Tuning a helical minibinder against an alpha/beta hydrolase

The chemical problem at this site is that it is mostly loops, with acidic, basic, hydroxyl-bearing and aromatic side chains mixed together. A binder must pair with polar groups that water already satisfies while finding places to bury nonpolar surface. The target is an alpha/beta hydrolase family protein from the PVC group, and the binder is a 63-residue design that meets it with two helices. All structures and binding outcomes here come from computation, not measurement.

Target sequence: MIRLLPLPALCFACLAASTLPAADPTGELPHQRLLHYADDAGNEQPVRTKSDWEIRRRQILQGMEEATGPLPDRNNLPSLDIEVLETVQGEGYERQTVRFTTEPGDRLTAYLYVPAGASAGDPRPGIVALHPTHRIGKGVVDGQSERPNRAYGKELAERGYVVIAPDYISFGDSADYDFENDRYRTGTMKGIWNHMRCVDLLQQREDVIRGKIGTIGHSLGGHNAIFLGVFDERVQAIVSSCGWTPFHDYYGGKIAGWTSDRYMPSLKTDYDLDPDRVPFDFYELVAALAPRPFFSNSPLHDSNFDYRGVEKAIPKARRVYELYDAANNLRVVYPNAQHDFPPAVRFESYRFLDEHLGHTPRNGESGAGTDES

Starting binder: DELEELEEELISLMVRFEKLVKKYKETGSPKTLKKIIYVMEMMIFILEMMKDVIEEEEEEEEN

Folding the sequences together gives this model.
């Protein structure tokens, strides 16, 4: 009888209706006030402690899921059922093209880079390398596009990491992905699911150090790295190149570009393209990564990902990191460049990954500033 | 390279548009027509972004 009613859904609706904080007199919405949370009674409270922040962090993820749809339940995951389609020898690594199961009825193709000497006896940190916008998908991070400064999948494999580089839905070998017959409200949430399955794959390998997983991406890959880090706490270090700014600072606040089926159509359908109505923003997501190491490349001349939005956001995120005595885990650089990942910054991000994942480069001579003992 | 990434988005939308037009010819569905309209609106938006990038690059080269 009534015992079959979904109490969690009913309780959630009642709490949402009765507990939403009011906007302050300046017109700032509750979620825009990073260092405040709603208590159990719905009253706004300042974030002062790690315990306060953990409440706020859950509210950030709830806002994100309101926009993207929920992360599906990860209990009873199917086996990865990994198939090796091709093997190519690179400089100091083997690159495999692999296909594996993300969920019932869906398989994902990725590059898997296995550096020379990696084994159970010499395990390496793992990297999820996330590609920028390009029809060839994962091939970009292998250096297969004509664009320089994008081969961070290959370059990290040369450096001795075990690297997985998936195609996104509608890109590369997933070009024919069927958005109309999937279970996801948004392509962004399907992407998050798939990238978490990449972390699952790395974590089950004998040649990967459990708990030493990082992620890196440029542009589309840059915010996908942030999304993965927010939803998967097993990711210990996050690098985002040209991948984020607050929505108000993205292309002057014109956010229609985020609304494709492969991204977040909800930004148009539910929030009318109004950044103030979107129930989350990138400054919240970056703060939600705390205390984990985060590196941002935010060039001065990026036309869309305006560095001034990042400059405003980072001091607030750093105050969250300070609650964990981890202020130095947050690194941002502002090179004199356009929408690019220049060598000096790109190799600085690799040294950042080395430091925070406990890795000694195996090639010894990669890029500027690499030191050998 | 903002321009290259925007071009990739535009090409993706053009492929989607072509598929939707074929479906509309077969079904006449108002739902499919709404999707066509949305895709066309998005192509216009991406073209405006590309136009702004081109103008910014031209101004930088002149200075």
């Amino acid at each position: 009888m009534i015992r079959l009613l979904p109490l969690p859904a009913l309780c959630f609706a009642c709490l949402a209706a009765s507990t939403l904080p009011a906007a302050d007199p300046t017109g700032e919405l509750p979620h825009q006030r990073l260092l405040h949370y709603a208590d159990d009674a719905g009253n706004e409270q300042p974030v002062r402690t790690k315990s306060d922040w953990e409440i706020r962090r859950r509210q950030i993820l709830q806002g994100m899921e309101e926009a993207t749809g929920p992360l599906p339940d990860r209990n009873n995951l199917p086996s990865l059922d990994i198939e090796v389609l091709e093997t190519v020898q690179g400089e100091g690594y083997e690159r495999q093209t692999v296909r594996f199961t993300t969920e019932p009825g869906d398989r994902l193709t990725a590059y898997l880079y296995v550096p020379a000497g990696a084994s159970a006896g010499d395990p390496r940190p793992g990297i999820v390398a996330l590609h920028p916008t390009h029809r060839i998908g994962k091939g970009v991070v292998d250096g297969q596009s004509e664009r320089p400064n994008r081969a961070y999948g290959k370059e990290l494999a040369e450096r001795g990491y075990v690297v997985i580089a998936p195609d996104y839905i509608s890109f590369g070998d997933s070009a024919d992905y069927d958005f109309e017959n999937d279970r996801y409200r948004t392509g962004t949430m399907k992407g998050i699911w798939n990238h978490m399955r990449c972390v699952d794959l790395l974590q089950q390998r004998e040649d990967v150090i459990r708990g030493k997983i990082g992620t890196i991406g440029h542009s589309l890959g840059g915010h996908n790295a942030i999304f993965l880090g927010v939803f998967d706490e097993r990711v210990q270090a996050i690098v985002s190149s040209c991948g984020w700014t607050p929505f108000h600072d993205y292309y002057g606040g014109k956010i229609a570009g985020w609304t494709s089926d492969r991204y977040m159509p909800s930004l148009k359908t539910d929030y009318d393209l109004d950044p103030d109505r979107v129930p989350f923003d990138f400054y919240e997501l970056v703060a939600a990564l705390a205390p984990r190491p985060f590196f941002s490349n935010s060039p001065l001349h990026d036309s869309n990902f305006d560095y001034r939005g990042v400059e405003k956001a980072i001091p607030k995120a750093r105050r969250v990191y300070e609650l964990y005595d981890a202020a130095n885990n947050l690194r941002v650089v502002y090179p004199n460049a356009q929408h690019d990942f220049p060598p000096a910054v790109r190799f600085e991000s690799y040294r950042f990954l080395d430091e925070h994942l406990g890795h000694t480069p195996r090639n010894g001579e990669s890029g500027a500033g690499t030191d050998e003992s | 390279d903002e321009l290259e990434e925007l071009e990739e988005e535009l090409i993706s939308l053009m492929v989607r548009f072509e598929k939707l037009v074929k479906k509309y010819k077969e079904t006449g569905s108002p739902k499919t027509l709404k999707k066509i309209i949305y895709v066309m609106e998005m192509m216009i938006f991406i073209l405006e972004m590309m136009k702004d990038v081109i103008e910014e690059e031209e101004e930088e080269e002149e200075n």

Each round makes a swap in the binder and compares the result with the working design, meaning the best one so far.

1. Ser12Phe changes a small polar residue in helix 1 that hydrogen bonds to the target's Arg262. The swap appears to improve predicted binding and becomes the working design. The new ring packs against target Ser170, Phe179 and Arg262. Elsewhere, binder Arg16 gains a salt bridge to target Glu180, and binder Met42 settles against target Thr259 and Ser260. Burying a broad ring among aromatic and arginine side chains is probably worth more than the serine's hydrogen bond.

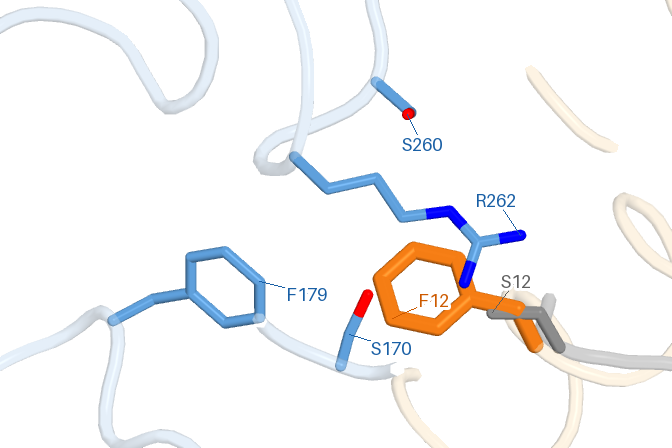
Ser12Phe beside target Ser170, Phe179, Ser260 and Arg262, with the old side chain in gray, the new one in orange and target residues in blue. Here and below, any dashes link polar atoms that lie close in one sampled model; a bond that most other predictions lack is treated as absent in the text.

2. Phe12Val puts a short, branched side chain in place of the ring lying against target Ser170, Phe179 and Arg262. With this swap, predicted affinity drops sharply, so Phe12 stays. The variant has no reliable docked position from which to read contacts. Valine probably cannot span the space the ring fills, and it also lacks serine's hydroxyl. Being hydrophobic does not seem to be enough here.

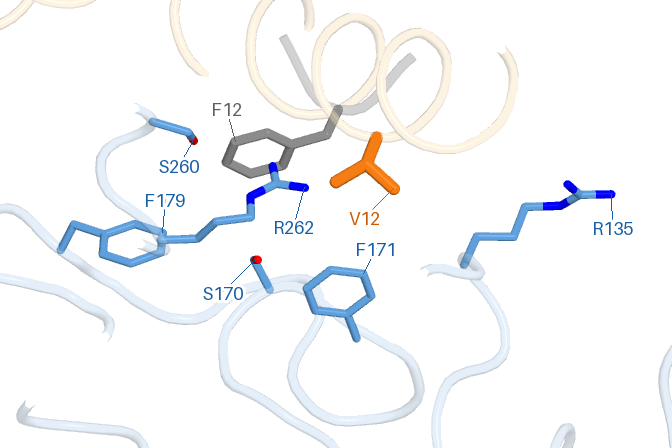
Phe12Val with target Arg135, Ser170, Phe171, Phe179, Ser260 and Arg262.

3. Glu9Val replaces a helix 1 glutamate that forms a salt bridge with target Arg262, hydrogen bonds to Tyr263 and packs against Thr133 and Tyr263. Modelled binding shows a large loss relative to the working design, and Glu9 is kept. Again, the placement is too uncertain to interpret. The likely trouble is that valine has neither the reach nor the carboxylate to satisfy the arginine and the tyrosine hydroxyl.

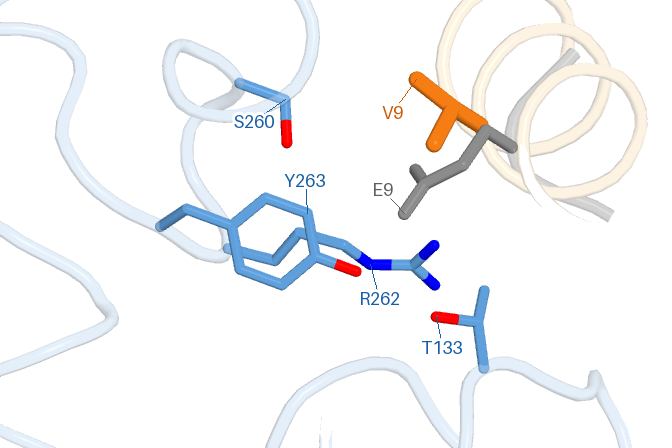
Glu9Val with target Thr133, Ser260, Arg262 and Tyr263.

4. Phe45Val shrinks a helix 2 residue that rests on target Ala256. This appears to have essentially no effect on predicted binding, and the working design is unchanged. Valine still touches Ala256, although binder Tyr38 loses contact with target Pro265 and binder Met42 with Ala256. In this background, a compact nonpolar group seems able to stand in for the ring.

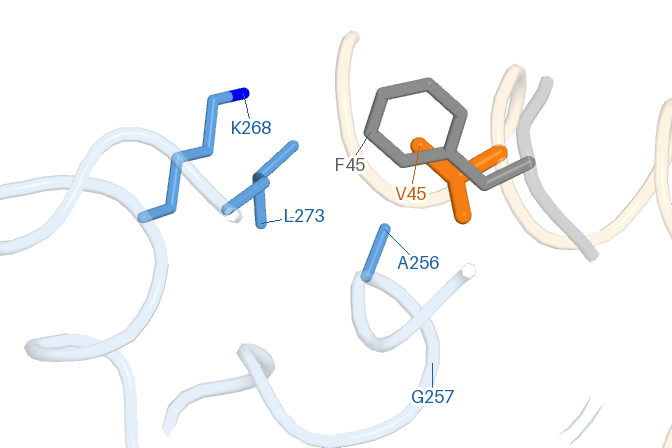
Phe45Val with target Ala256, Gly257, Lys268 and Leu273.

5. Glu4Met removes the charge from a helix 1 residue that forms a salt bridge with target Arg147. Affinity will probably stay put, so the swap is not carried forward. Methionine lies against target Glu146 and Arg147. Either that packing makes up for the ion pair, or the pair contributes little, as is common for salt bridges exposed to water.

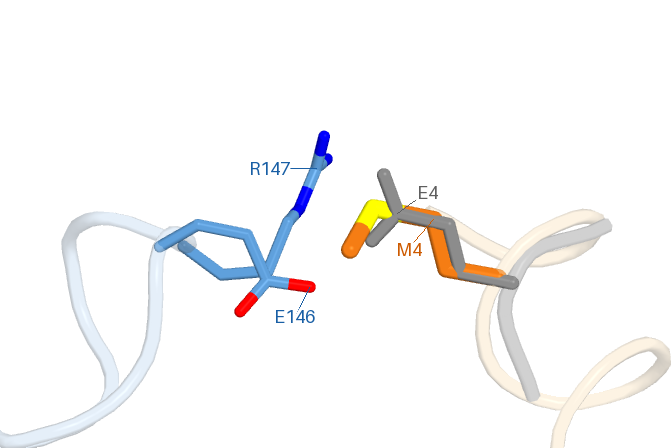
Glu4Met with target Glu146 and Arg147.

6. Glu5Arg reverses the charge of a helix 1 residue that packs on target Thr133 and hydrogen bonds to Ser219 and His339. The computed result is a loss of binding, and Glu5 stays. Arginine keeps the Thr133 contact but hydrogen bonds to target Tyr250 instead, while binder Glu2 loses its hold on target His339 and the Ser303 backbone. New contacts elsewhere, including a salt bridge from binder Asp52 to target Lys254, do not compensate. The serine and histidine probably suit a hydrogen bond acceptor better than a long, positive donor.

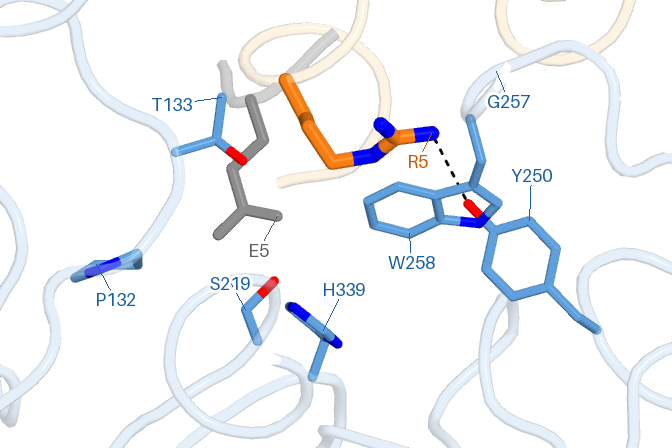
Glu5Arg with target Pro132, Thr133, Ser219, Tyr250, Gly257, Trp258 and His339.

7. Met42Leu alters a helix 2 residue that packs against target Ala256, Thr259 and Ser260. It appears to strengthen predicted binding, and the working design becomes Ser12Phe/Met42Leu. Leucine keeps Ala256 and Ser260 but gives up Thr259. The contact from binder Tyr38 to target Pro265 also goes, as does the salt bridge from binder Glu41 to target Lys268, so the contacts do not explain the gain. Possibly leucine, being less flexible than methionine, costs less to hold in place.

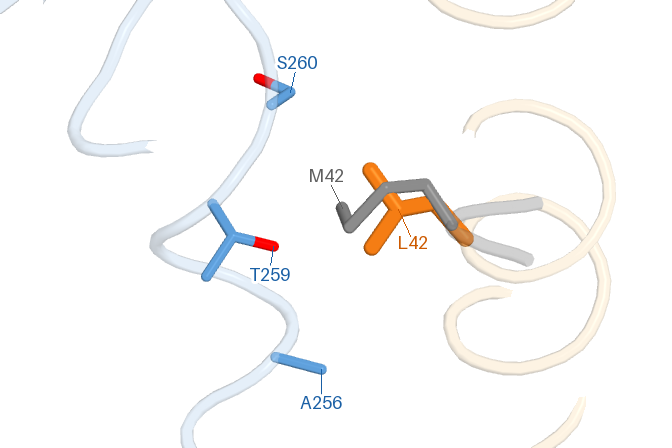
Met42Leu with target Ala256, Thr259 and Ser260.

8. Phe45Met trades the ring, which in the current working design touches target Tyr251, Lys254, Ala256 and Gly257, for a flexible chain. Affinity is expected to decrease, so Phe45 remains. Methionine keeps Ala256 but leaves the other partners for target Lys268 and Leu273. Helix 1 contacts shift too, with binder Glu2 losing target His339 and the Ser303 backbone. Since valine is tolerated in round 4, aromaticity alone is an unlikely explanation. A side chain with a well-defined shape may matter more, though the valine was tested before Leu42 was present.

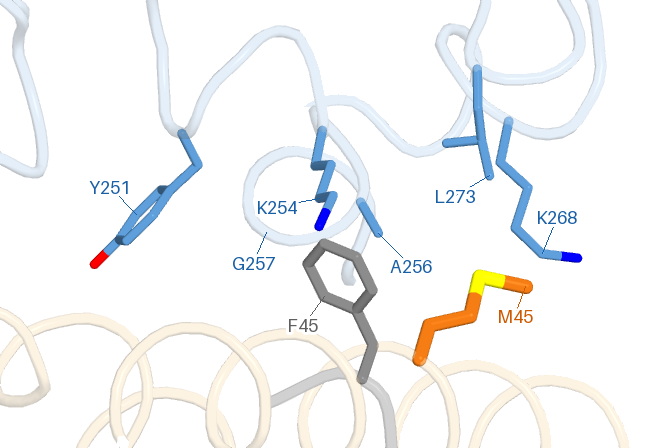
Phe45Met with target Tyr251, Lys254, Ala256, Gly257, Lys268 and Leu273.

9. Lys23Phe replaces a helix 1 lysine that leans on target Glu180. In predicted binding the variant is level with the working design, and it is not adopted. The phenylalanine finds no lasting partner on the target. The lysine's contact therefore looks dispensable, perhaps because binder Arg16 and Lys35 already pair with Glu180.

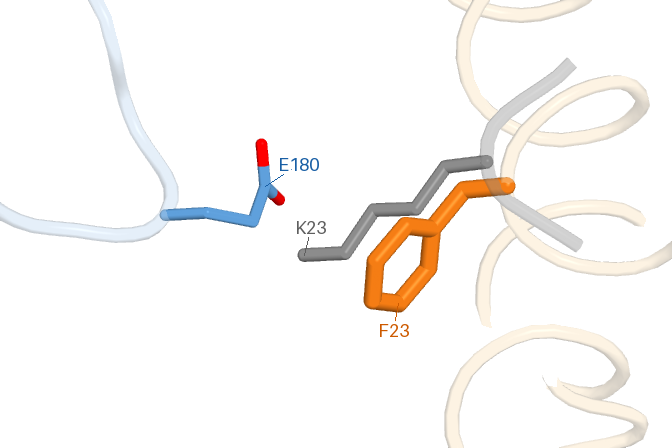
Lys23Phe with target Glu180.

10. Glu58Ile changes a residue late in helix 2 that has no persistent contact with the target. The swap appears to impair predicted binding and is dropped. Isoleucine does not engage the target either. Binder Glu41 regains its salt bridge to target Lys268 and binder Asp1 slips off target Arg147, but neither clearly accounts for the loss. An indirect effect on the helix or on the binder's surface charge is possible.

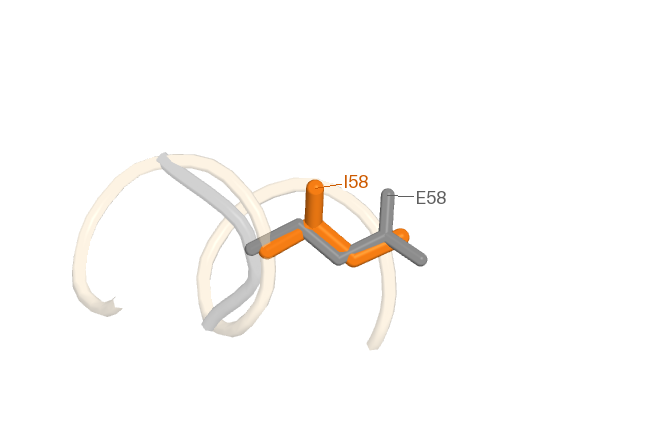
Glu58Ile, with no target residue close enough to be drawn.

11. Asp1Trp puts a bulky aromatic group at the binder's N-terminus, where aspartate rests against target Arg147. Affinity will probably fall, so Asp1 stays. Tryptophan hydrogen bonds to target Tyr250 and, through its backbone, to Asn304. Binder Glu2 gives up its hydrogen bonds to target Ser303 and forms salt bridges with Arg147 and Arg150 instead. The terminus seems to rearrange around the large ring, and its new interactions are apparently a poor exchange, even though Glu2 escapes the like charge of target Asp302.

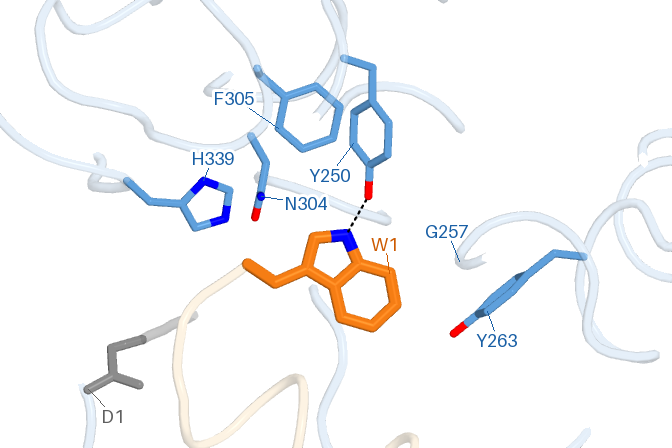
Asp1Trp, with the old binder laid onto the new pose, beside target Tyr250, Gly257, Tyr263, Asn304, Phe305 and His339.

12. Glu4Lys reverses the charge of the glutamate paired with target Arg147. Computed binding comes out about even with the working design, which keeps Glu4. Lysine only grazes target Glu146 and Arg147. Binder Asp1 loses its contact with Arg147, while binder Glu5 picks up a salt bridge to it. Together with the methionine result, this suggests a permissive position whose charge matters little.

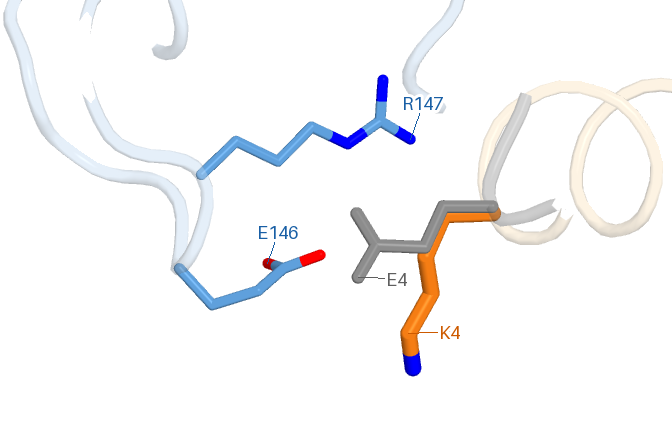
Glu4Lys with target Glu146 and Arg147.

13. Met49Trp enlarges a helix 2 residue that packs against target Tyr251. It appears to leave predicted binding about where it was, and Met49 is retained. Tryptophan touches target Tyr250, Tyr251 and Asn304 and hydrogen bonds to Asn304. Binder Glu2 also gains contact with Asn304, but binder Phe45 loses target Gly257. There seems to be room for a larger side chain, though what it adds may be offset by disturbing its neighbor.

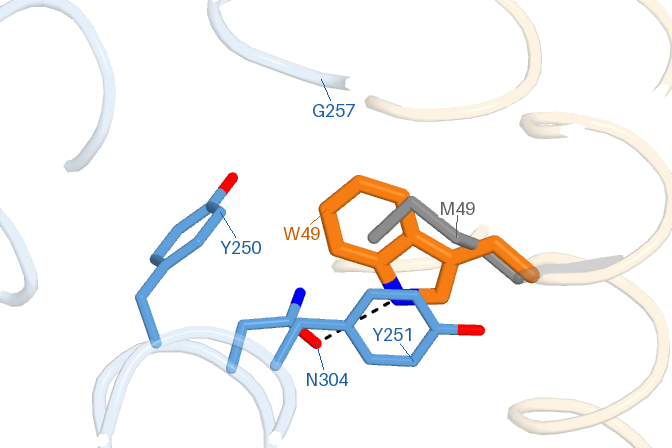
Met49Trp with target Tyr250, Tyr251, Gly257 and Asn304.

14. Ile11Val trims a methyl group from a helix 1 residue that just brushes target Arg135. Affinity is expected to hold steady, and the swap is not taken up. Valine makes no consistent target contact, while binder Asp52 gains some packing on target Tyr251. The isoleucine's glancing touch probably contributes little.

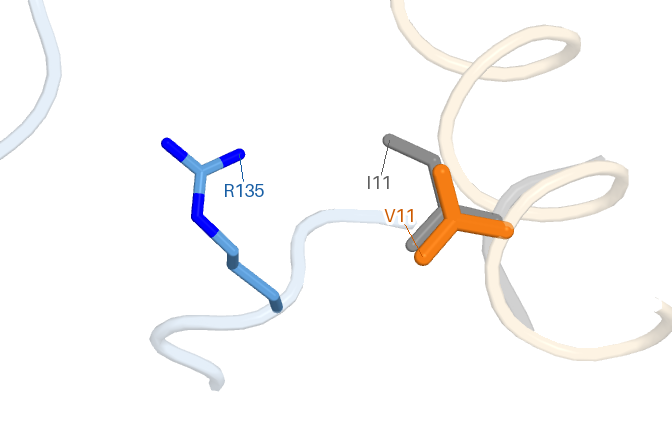
Ile11Val with target Arg135.

The best design overall is Ser12Phe/Met42Leu. It is predicted to bind far better than the starting design, and its interface is modelled with confidence.

Final binder: DELEELEEELIFLMVRFEKLVKKYKETGSPKTLKKIIYVMELMIFILEMMKDVIEEEEEEEEN

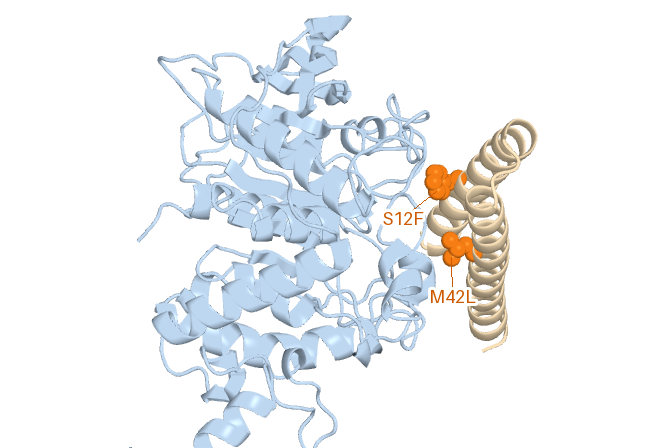
The whole final complex, with the target in pale blue, the binder in pale orange and the side chains that differ from the start as orange spheres.

On helix 1, the predictions favor a large aromatic side chain at position 12, against target Ser170, Phe179 and Arg262. They also favor glutamate at position 9 for target Arg262 and Tyr263, and at position 5 for target Ser219 and His339. On helix 2, they favor leucine at 42 and phenylalanine at 45, both packed around target Ala256, although valine at 45 is tolerated alongside Met42. Binder Glu8, Arg16 and Tyr38 add modelled polar contacts with target Arg135, Glu180 and Asp261, and Thr259 respectively, but their importance is untested.

Binder positions 4, 11, 23 and 49 accept the swaps tried without a predicted gain. The predictions argue most strongly against valine at 9 or 12, and also against arginine at 5, methionine at 45, tryptophan at 1 and isoleucine at 58. Overall, they favor well-fitted nonpolar side chains supported by specific carboxylate interactions, and simply adding contacts does not reliably help.